Engineer: The target is an ATP-binding protein from Actinospica, possibly a single domain of it: MRDETTGDEGAGFTGPGGAAAQAPADKPADKPVEPESAELLPESEVFIEIPADRLFVVLARSAAVHLGAVLHLGITDVTDLRLAVDEACALFLLHPAFPDGGAIGLACRFAAYQEELRVTVRAPVPPGFAPDTEGIGWIMLGALVDDLAWTRQDGFGTVTLTKRFRQPRAT

The starting minibinder is: IFFDDDGRLRVFDEDGDEVLVIDFRKFAQEKNHEIRIRVELDGDRIRIIYEENGEEEEFYIDRQ

The predicted pose of the binder on its target:
């Protein structure tokens, strides 16, 4: 007897009425990240939101080239930035778990600070979505930029790229 | 269709008409400069919402 389940109806089940709503993870534990100083106000910004389709990535790539040039990055740094933006977008678009063909967009933000350009690529992502940090795309991206981070919050994944200026902007 | 030229990004429709020019040179020349570009699929068209320092414009390109 060891149980009081005179259960009459066997499974004595108090309903799955409270479907388990899992709290979103605040931060994936699969990346090593050094906290940056909180600079709250960039000097200038470009924000680009496109459909999540390779056809439109050219807009973000072209913005990276033009912004790099007008910020007086060297030709090598402009080339690296372009490739980094391409690869950051590809981390979402080519990922097997990324939703195809939805109304979901990629949000790309270019923020110029006194000593660096900071770029974020952000999209809604399913639970458990993360870049393959052992993959060639991630390794290449880390080689193209000065800092690389992945964060996931509120159902959005964000890749953050940092390209430091060799000399601080004087404007 | 997107095409860049001489520090400006030029957007053309299928007829070859220039729809939008984005001049990134102002990004480096002005402090607190903000550009926002949103591209949406709108049925048979591509909708582009361009905002510069709070001034918003809307453009359309026919899809192929």
């Amino acid at each position: 007897m060891r149980d009081e389940t005179t259960g009459d109806e066997g499974a004595g089940f108090t309903g799955p009425g409270g479907a388990a709503a899992q709290a979103p993870a605040d931060k994936p534990a699969d990346k090593p990240v050094e906290p940056e100083s909180a600079e709250l106000l960039p000097e200038s910004e470009v924000f680009i939101e496109i459909p999540a389709d390779r056809l439109f990535v050219v807009l973000a790539r072209s913005a990276a080239v033009h912004l790099g040039a007008v910020l007086h990055l060297g030709i090598t740094d402009v080339t690296d930035l372009r490739l980094a933006v391409d690869e950051a977008c590809a981390l979402f678009l080519l990922h097997p778990a990324f939703p195809d063909g939805g109304a979901i967009g990629l949000a790309c933000r270019f923020a110029a600070y006194q000593e660096e350009l900071r770029v974020t690529v952000r999209a809604p992502v399913p639970p458990g979505f993360a870049p393959d940090t052992e993959g060639i795309g991630w390794i290449m991206l880390g080689a193209l930029v000065d800092d690389l981070a992945w964060t996931r919050q509120d159902g959005f994944g964000t890749v953050t790229l940092t390209k430091r200026f060799r000399q601080p902007r004087a404007t | 269709i997107f095409f860049d030229d001489d520090g400006r990004l030029r957007v053309f429709d299928e007829d070859g008409d220039e729809v939008l020019v984005i001049d990134f040179r102002k990004f480096a020349q002005e402090k607190n400069h903000e550009i926002r570009i949103r591209v949406e699929l709108d049925g048979d068209r591509i909708r582009i919402i361009y905002e510069e320092n709070g001034e918003e414009e809307e453009f359309y390109i026919d899809r192929q």

Analyst: Every structure and outcome here comes from a computational prediction, with nothing measured in an assay.

Engineer: What do D5E, L9K and R25M do to the starting binder?

Analyst: Predicted affinity falls. Lys9, in the binder's second strand, lies against the target's Leu59 and Ser62, whereas Leu9 met Ser62 and His66. Glu5 has no stable contact, and Met25 settles against target Val70. The binder's Phe2 and Asp4 lose their hold on that same target helix, which may outweigh the gain.

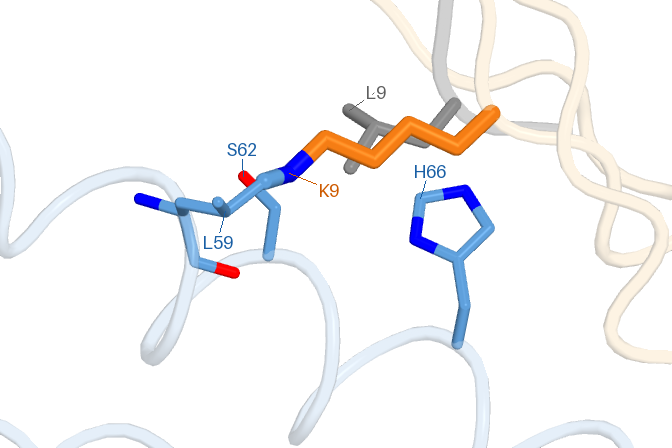
L9K near target Leu59, Ser62 and His66, with the old side chain gray, the new one orange and target residues blue. These views use one predicted model apiece and draw its polar contacts as dashes; only those that persist from model to model count as bonds in the text.

Engineer: What about L9K with F27K, A28Y and E30Y?

Analyst: That is far inferior by the score, with no reliable placement of the binder. In the starting design, Phe27 on the binder's helix sits among the target's Val46, Leu67, Leu71 and Ala112. Burying a lysine there is plausibly costly, though the other changes could contribute.

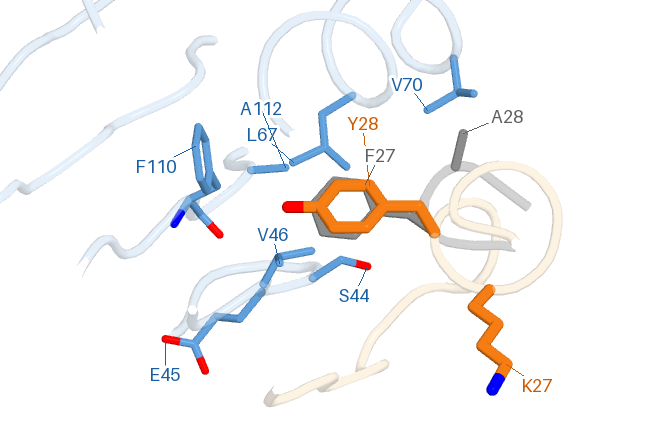
A28Y and F27K, overlaid on the earlier pose, near target Val46, Leu67 and Val70.

Engineer: And D5L, I35R and I37A?

Analyst: They are expected to hurt, and the pose is uncertain. Ile35 and Ile37 belong to the binder's fourth strand, which pairs with the target's strand from Glu45 to Glu49, and they contact target Val46 and Ile48. Adding a charge and removing hydrophobic bulk may unsettle that pairing. The starting design remains the incumbent.

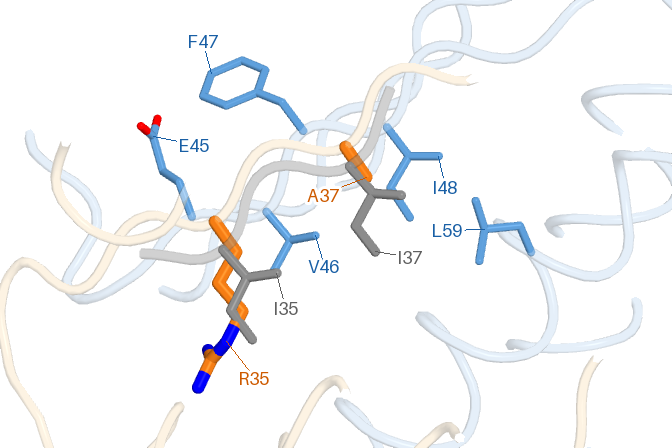
I37A and I35R beside target Val46, Phe47 and Ile48.

Engineer: How does a round with D4F, G7Q, H33Y and I35A go?

Analyst: Predicted affinity rises, making this the incumbent. In the binder's first strand, Asp4 met only target His66, while Phe4 also covers Leu59 and Ser62. An aromatic ring plausibly suits this helix face, though no change is isolated. Gln7 only grazes the target, Tyr33 adds a backbone hydrogen bond to target Glu43, and Ala35 gives up target Val46 but keeps the strand pairing. Binder Phe27 now also reaches target Phe110 and Leu117.

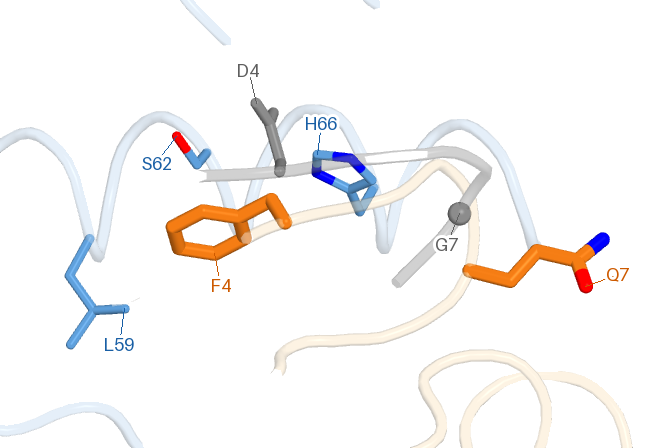
D4F and G7Q near target Leu59, Ser62 and His66.

Engineer: What follows from I22V, K31P, E34T and V39I?

Analyst: The variant is superior by the score, and all four carry forward. Thr34 removes a negative charge beside the target's Glu45, probably easing repulsion. Ile39, on the pairing strand, trades target Ile50 for Leu59 while keeping Pro51 and Phe56. The gain comes even though Pro31 forfeits the loop's salt bridge to target Glu43. Position 22 makes no lasting contact either way.

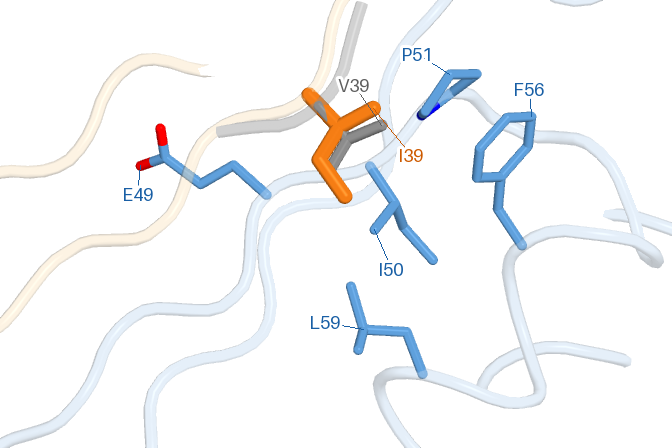
V39I among target Ile50, Pro51, Phe56 and Leu59.

Engineer: Suppose the incumbent takes F2I, L9H, F27L and N32S.

Analyst: Predicted affinity falls sharply. Leu27 still touches the target's Leu67, Val70 and Leu71, but no longer Val46, Phe110, Ala112 or Leu117, suggesting an underfilled pocket. Ser32 loses the backbone bond to target Glu43, and Ile2 contacts target Phe56 instead of Leu59. New hydrogen bonds from His9 to the target helix do not rescue the variant.

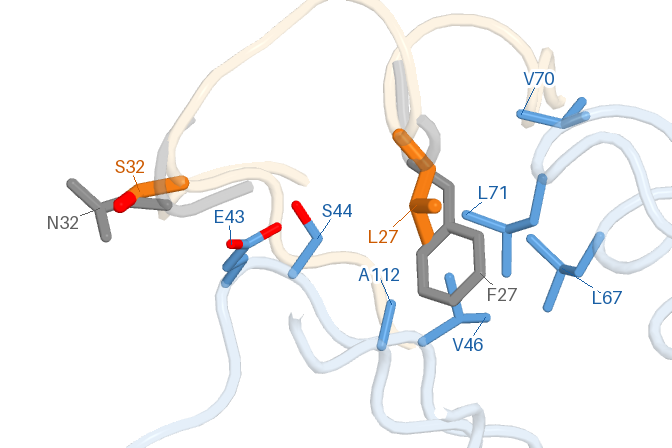
F27L and N32S near target Glu43, Val46, Leu67 and Leu71.

Engineer: How about F4D, F27V, Y33Q and A35V?

Analyst: This set is inferior by the score. Asp4 holds nothing steadily where Phe4 covered the target helix, and Val27 keeps only the target's Ser44, Val46 and Leu67. Gln33 and Val35 preserve their backbone bonds, so the lost phenylalanines are the likelier cause.

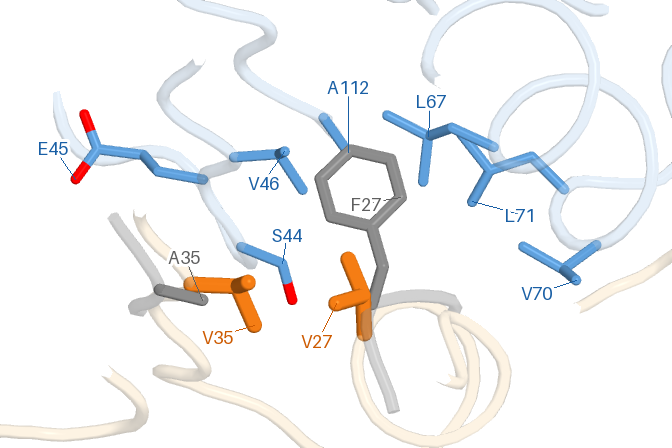
F27V and A35V near target Ser44, Val46 and Leu67.

Engineer: What happens with F4M, T34E, A35I and I39V?

Analyst: They are expected to hurt a great deal. Met4 contacts only His66 on the target helix, and Glu34 puts a like charge back beside target Glu45. Ile35 regains target Val46, while Val39 swaps target Leu59 for Ile50. Binder Arg36 also loses the salt bridge it makes to target Glu49 in the incumbent. Poorer helix coverage and less favorable charge pairing may both matter.

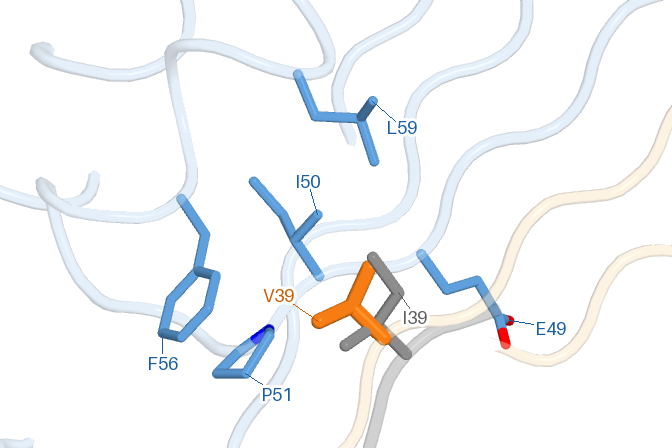
I39V beside target Ile50, Pro51, Phe56 and Leu59.

Engineer: And F4I, F27A, A28L and N32L?

Analyst: By the score this is far inferior, and the binder shifts position. Ala27 merely brushes the target's Ser44, leaving the pocket unfilled, and Ile4 finds no stable partner. Leu28 adds target Leu71 and Leu32 adds target Leu41, but these contacts apparently cannot replace the rings.

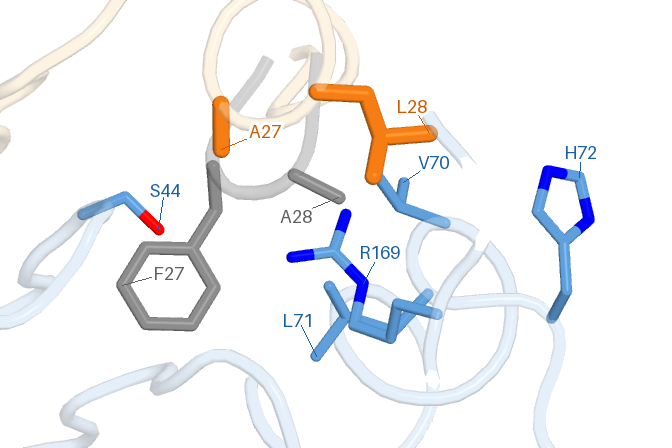
F27A and A28L, with the old binder overlaid on the new pose, near target Ser44, Val70 and Leu71.

Engineer: Where do F2V, Q7N, F27S and L41F lead?

Analyst: To a steep fall in predicted affinity. Ser27 retains the backbone hydrogen bond to the target's Ser44 but none of the packing, suggesting that the side chain is what counts here. Val2 loses target Leu59, and Asn7 loses the contact Gln7 has formed with target Val70. The binder's Phe41 keeps target Pro51 and Phe56 and adds Gly102.

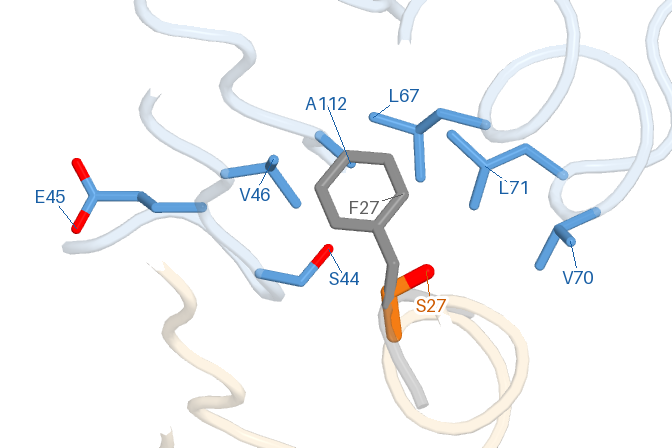
F27S near target Ser44, Val46, Leu67 and Ala112.

Engineer: What is the outcome for D17N, I39L and E57Q?

Analyst: They are expected to help, and the variant becomes the incumbent. Leu39 keeps its backbone bond to the target's Glu49 and its contacts with Phe56 and Leu59, but releases Pro51. Binder Ile46 gains target Phe56. The other two changes remove negative charges at positions with no steady target contact. The contacts offer no clear explanation.

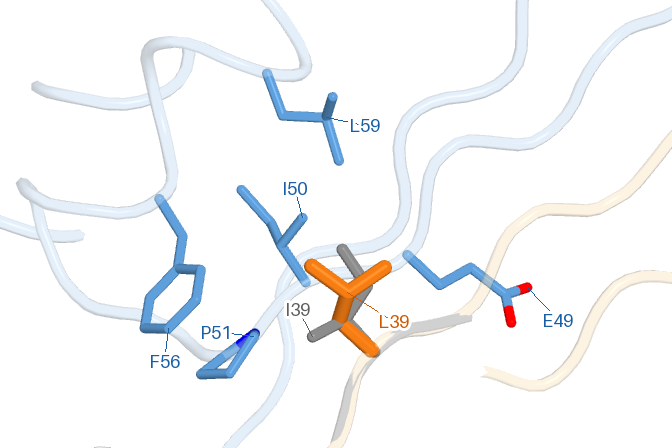
I39L among target Pro51, Phe56 and Leu59.

Engineer: What about I1S, D5E and L39I?

Analyst: Predicted affinity rises, so this replaces the incumbent. Ile39 recovers target Pro51 and drops Leu59, which binder Phe2 picks up. Neither Ser1 nor Glu5 holds the target. Swaps in both directions at position 39 accompany gains, so either residue seems acceptable, and the contacts leave this gain unexplained.

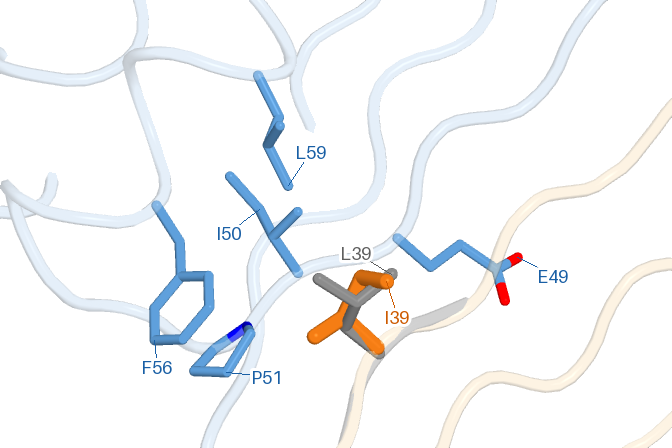
L39I among target Pro51, Phe56 and Leu59.

Engineer: How do F27Q, R36F, I37Y and L41V fare?

Analyst: They are far inferior by the score, and no dependable pose emerges. A polar glutamine replaces the binder's pocket-filling ring, and Phe36 cannot form Arg36's salt bridge to target Glu49. Either could be damaging, but without a pose these effects cannot be separated from those at 37 and 41.

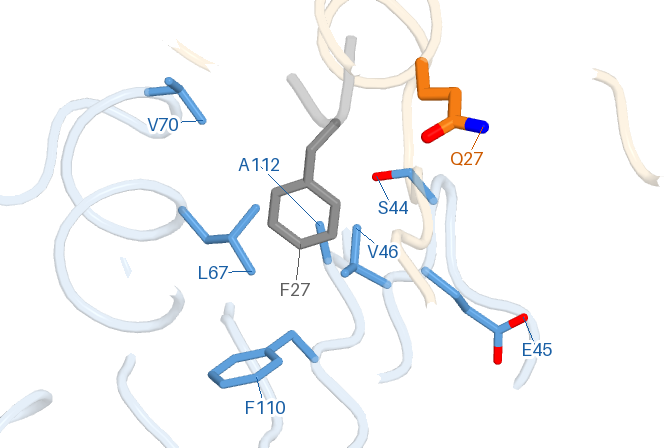
F27Q, overlaid on the earlier pose, near target Val46, Leu67, Phe110 and Ala112.

Engineer: And Q7K, I37L and R38S?

Analyst: Predicted affinity is essentially unchanged, and the incumbent stays. Lys7 rests on the target's Val70 as Gln7 did. Leu37 keeps the strand pairing and adds target Ile48, while Ser38 hydrogen-bonds to target Glu49, where Arg38 lay against it. These positions seem to allow some variety, unless opposing effects cancel.

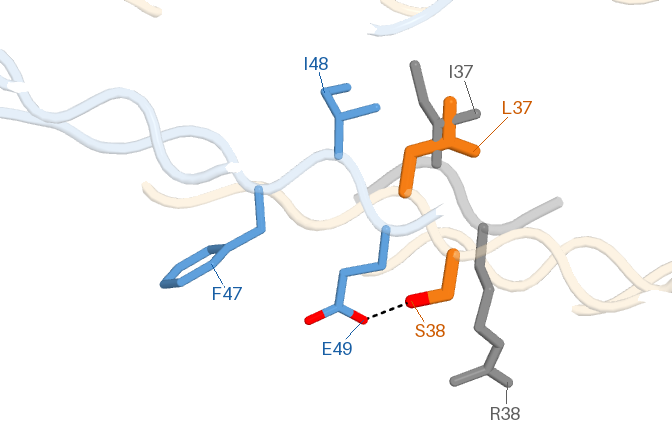
I37L and R38S beside target Phe47, Ile48 and Glu49.

Engineer: What do Q7S, F27W and Y33W give?

Analyst: A fall in predicted affinity. Trp27 occupies the pocket, adding the target's Ala111 and a hydrogen bond to the Ser44 backbone, but losing Val70. Trp33 adds target Val46, while Ser7 only skims the helix, and binder Phe24 loses target His66. The larger rings may fit less comfortably, though the contacts don't settle it.

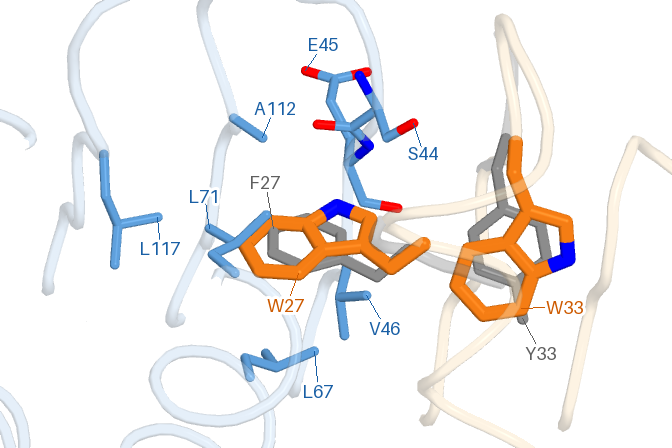
F27W and Y33W near target Ser44, Val46, Leu67 and Leu117.

Engineer: How about F2Y, E30Y, T34K and R36M?

Analyst: Together they are expected to hurt. Met36 still lies against the target's Phe47 and Glu49 but cannot make the salt bridge, a plausible cause. Otherwise contacts hold or grow: Tyr2 keeps target Leu59, Tyr30 gains a backbone bond to target Ser44, and Lys34 leans on target Phe47.

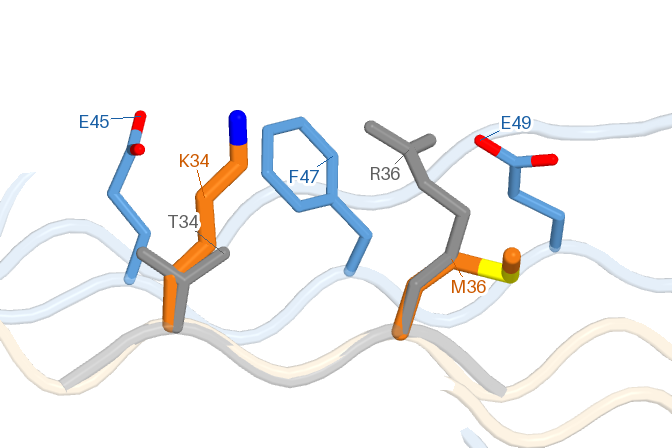
R36M and T34K beside target Glu45, Phe47 and Glu49.

Engineer: What comes of F4L, F27V, A28I and I37Y?

Analyst: Predicted affinity falls a long way. Val27 reaches only the target's Leu67, and Leu4 keeps Ser62 and His66 but loses Leu59 and Ala63. Ile28 touches target Val70 just as alanine did, and Tyr37 adds target Ile48. Aliphatic side chains again seem poor substitutes for the binder's two rings.

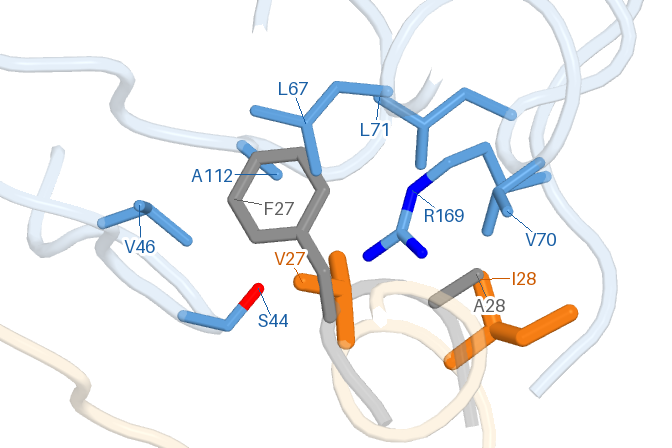
F27V and A28I near target Val46, Leu67, Val70 and Leu71.

Engineer: And R36W, R38E and L41M?

Analyst: The result is inferior by the score, with a shifted pose. Trp36 abandons target Glu49 and contacts the target's Lys27, Pro28 and Phe47. Glu38 brings a negative charge next to Glu49, so attraction probably gives way to repulsion. Binder Met41 preserves leucine's contacts with target Pro51 and Phe56.

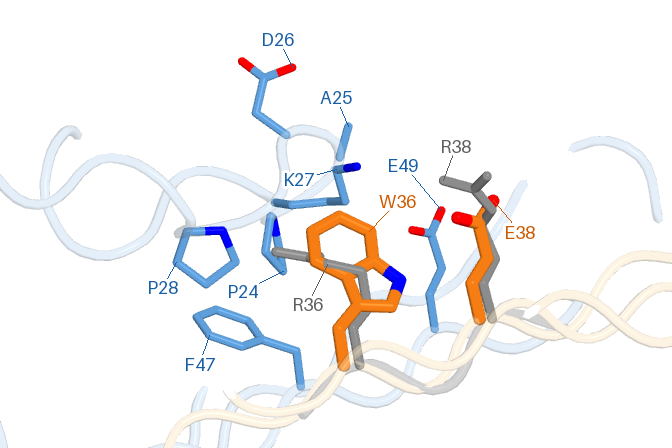
R36W and R38E near target Lys27, Pro28, Phe47 and Glu49.

Engineer: What about F4D, Q7G and F24L?

Analyst: They are expected to hurt considerably. Asp4 makes a backbone bond to the target's His66 but gives up the ring's packing along the helix, and Gly7 hardly meets target Val70. Leu24, on the binder's helix, keeps target His66 and Leu67. Phe27 is unchanged, so the loss suggests that helix coverage matters in its own right.

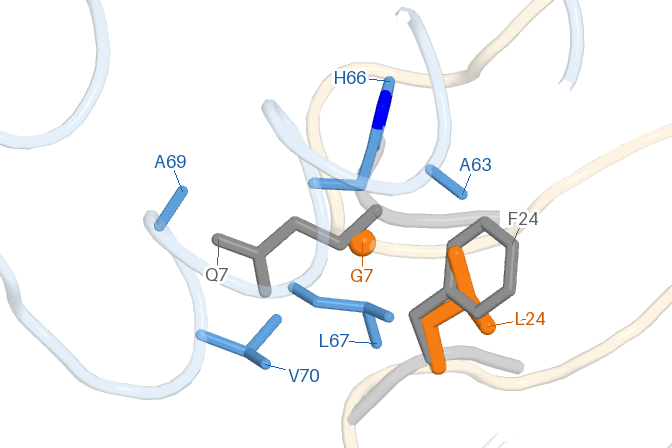
F24L and Q7G near target His66, Leu67 and Val70.

Engineer: Which design is best overall?

Analyst: The incumbent from the round with I1S, D5E and L39I. It is far superior to the start by the score, with a confidently predicted interface. Its sequence is: SFFFEDQRLRVFDEDGNEVLVVDFRKFAQEPNYTARIRIELDGDRIRIIYEENGEEQEFYIDRQ

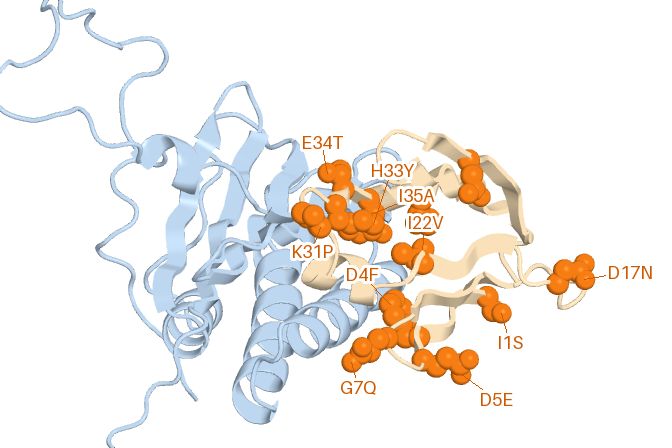
The final complex, with the target pale blue, the binder pale orange and side chains that differ from the start as orange spheres.

Engineer: What does this target want from a binder?

Analyst: Changes always come in groups, so these preferences are inferences. The predictions favor phenylalanine at binder position 27, filling the pocket lined by target Val46, Leu67, Leu71, Phe110, Ala112 and Leu117. They favor another at position 4, across target Leu59, Ser62, Ala63 and His66, with binder Phe2 and Phe24 on the same helix.

They also favor backbone pairing from binder positions 32 to 39 along target Glu43 to Glu49. On that strand, the preferred pattern is a neutral residue at 34, arginine at 36 for the salt bridge, and isoleucine or leucine at 39, which joins binder Leu41 and Ile46 around target Phe56. Alanine suffices at 35.

What they disfavor is shrinking either key ring, putting a polar residue or tryptophan at 27, and placing acidic side chains at 34 or 38, opposite the target's glutamates.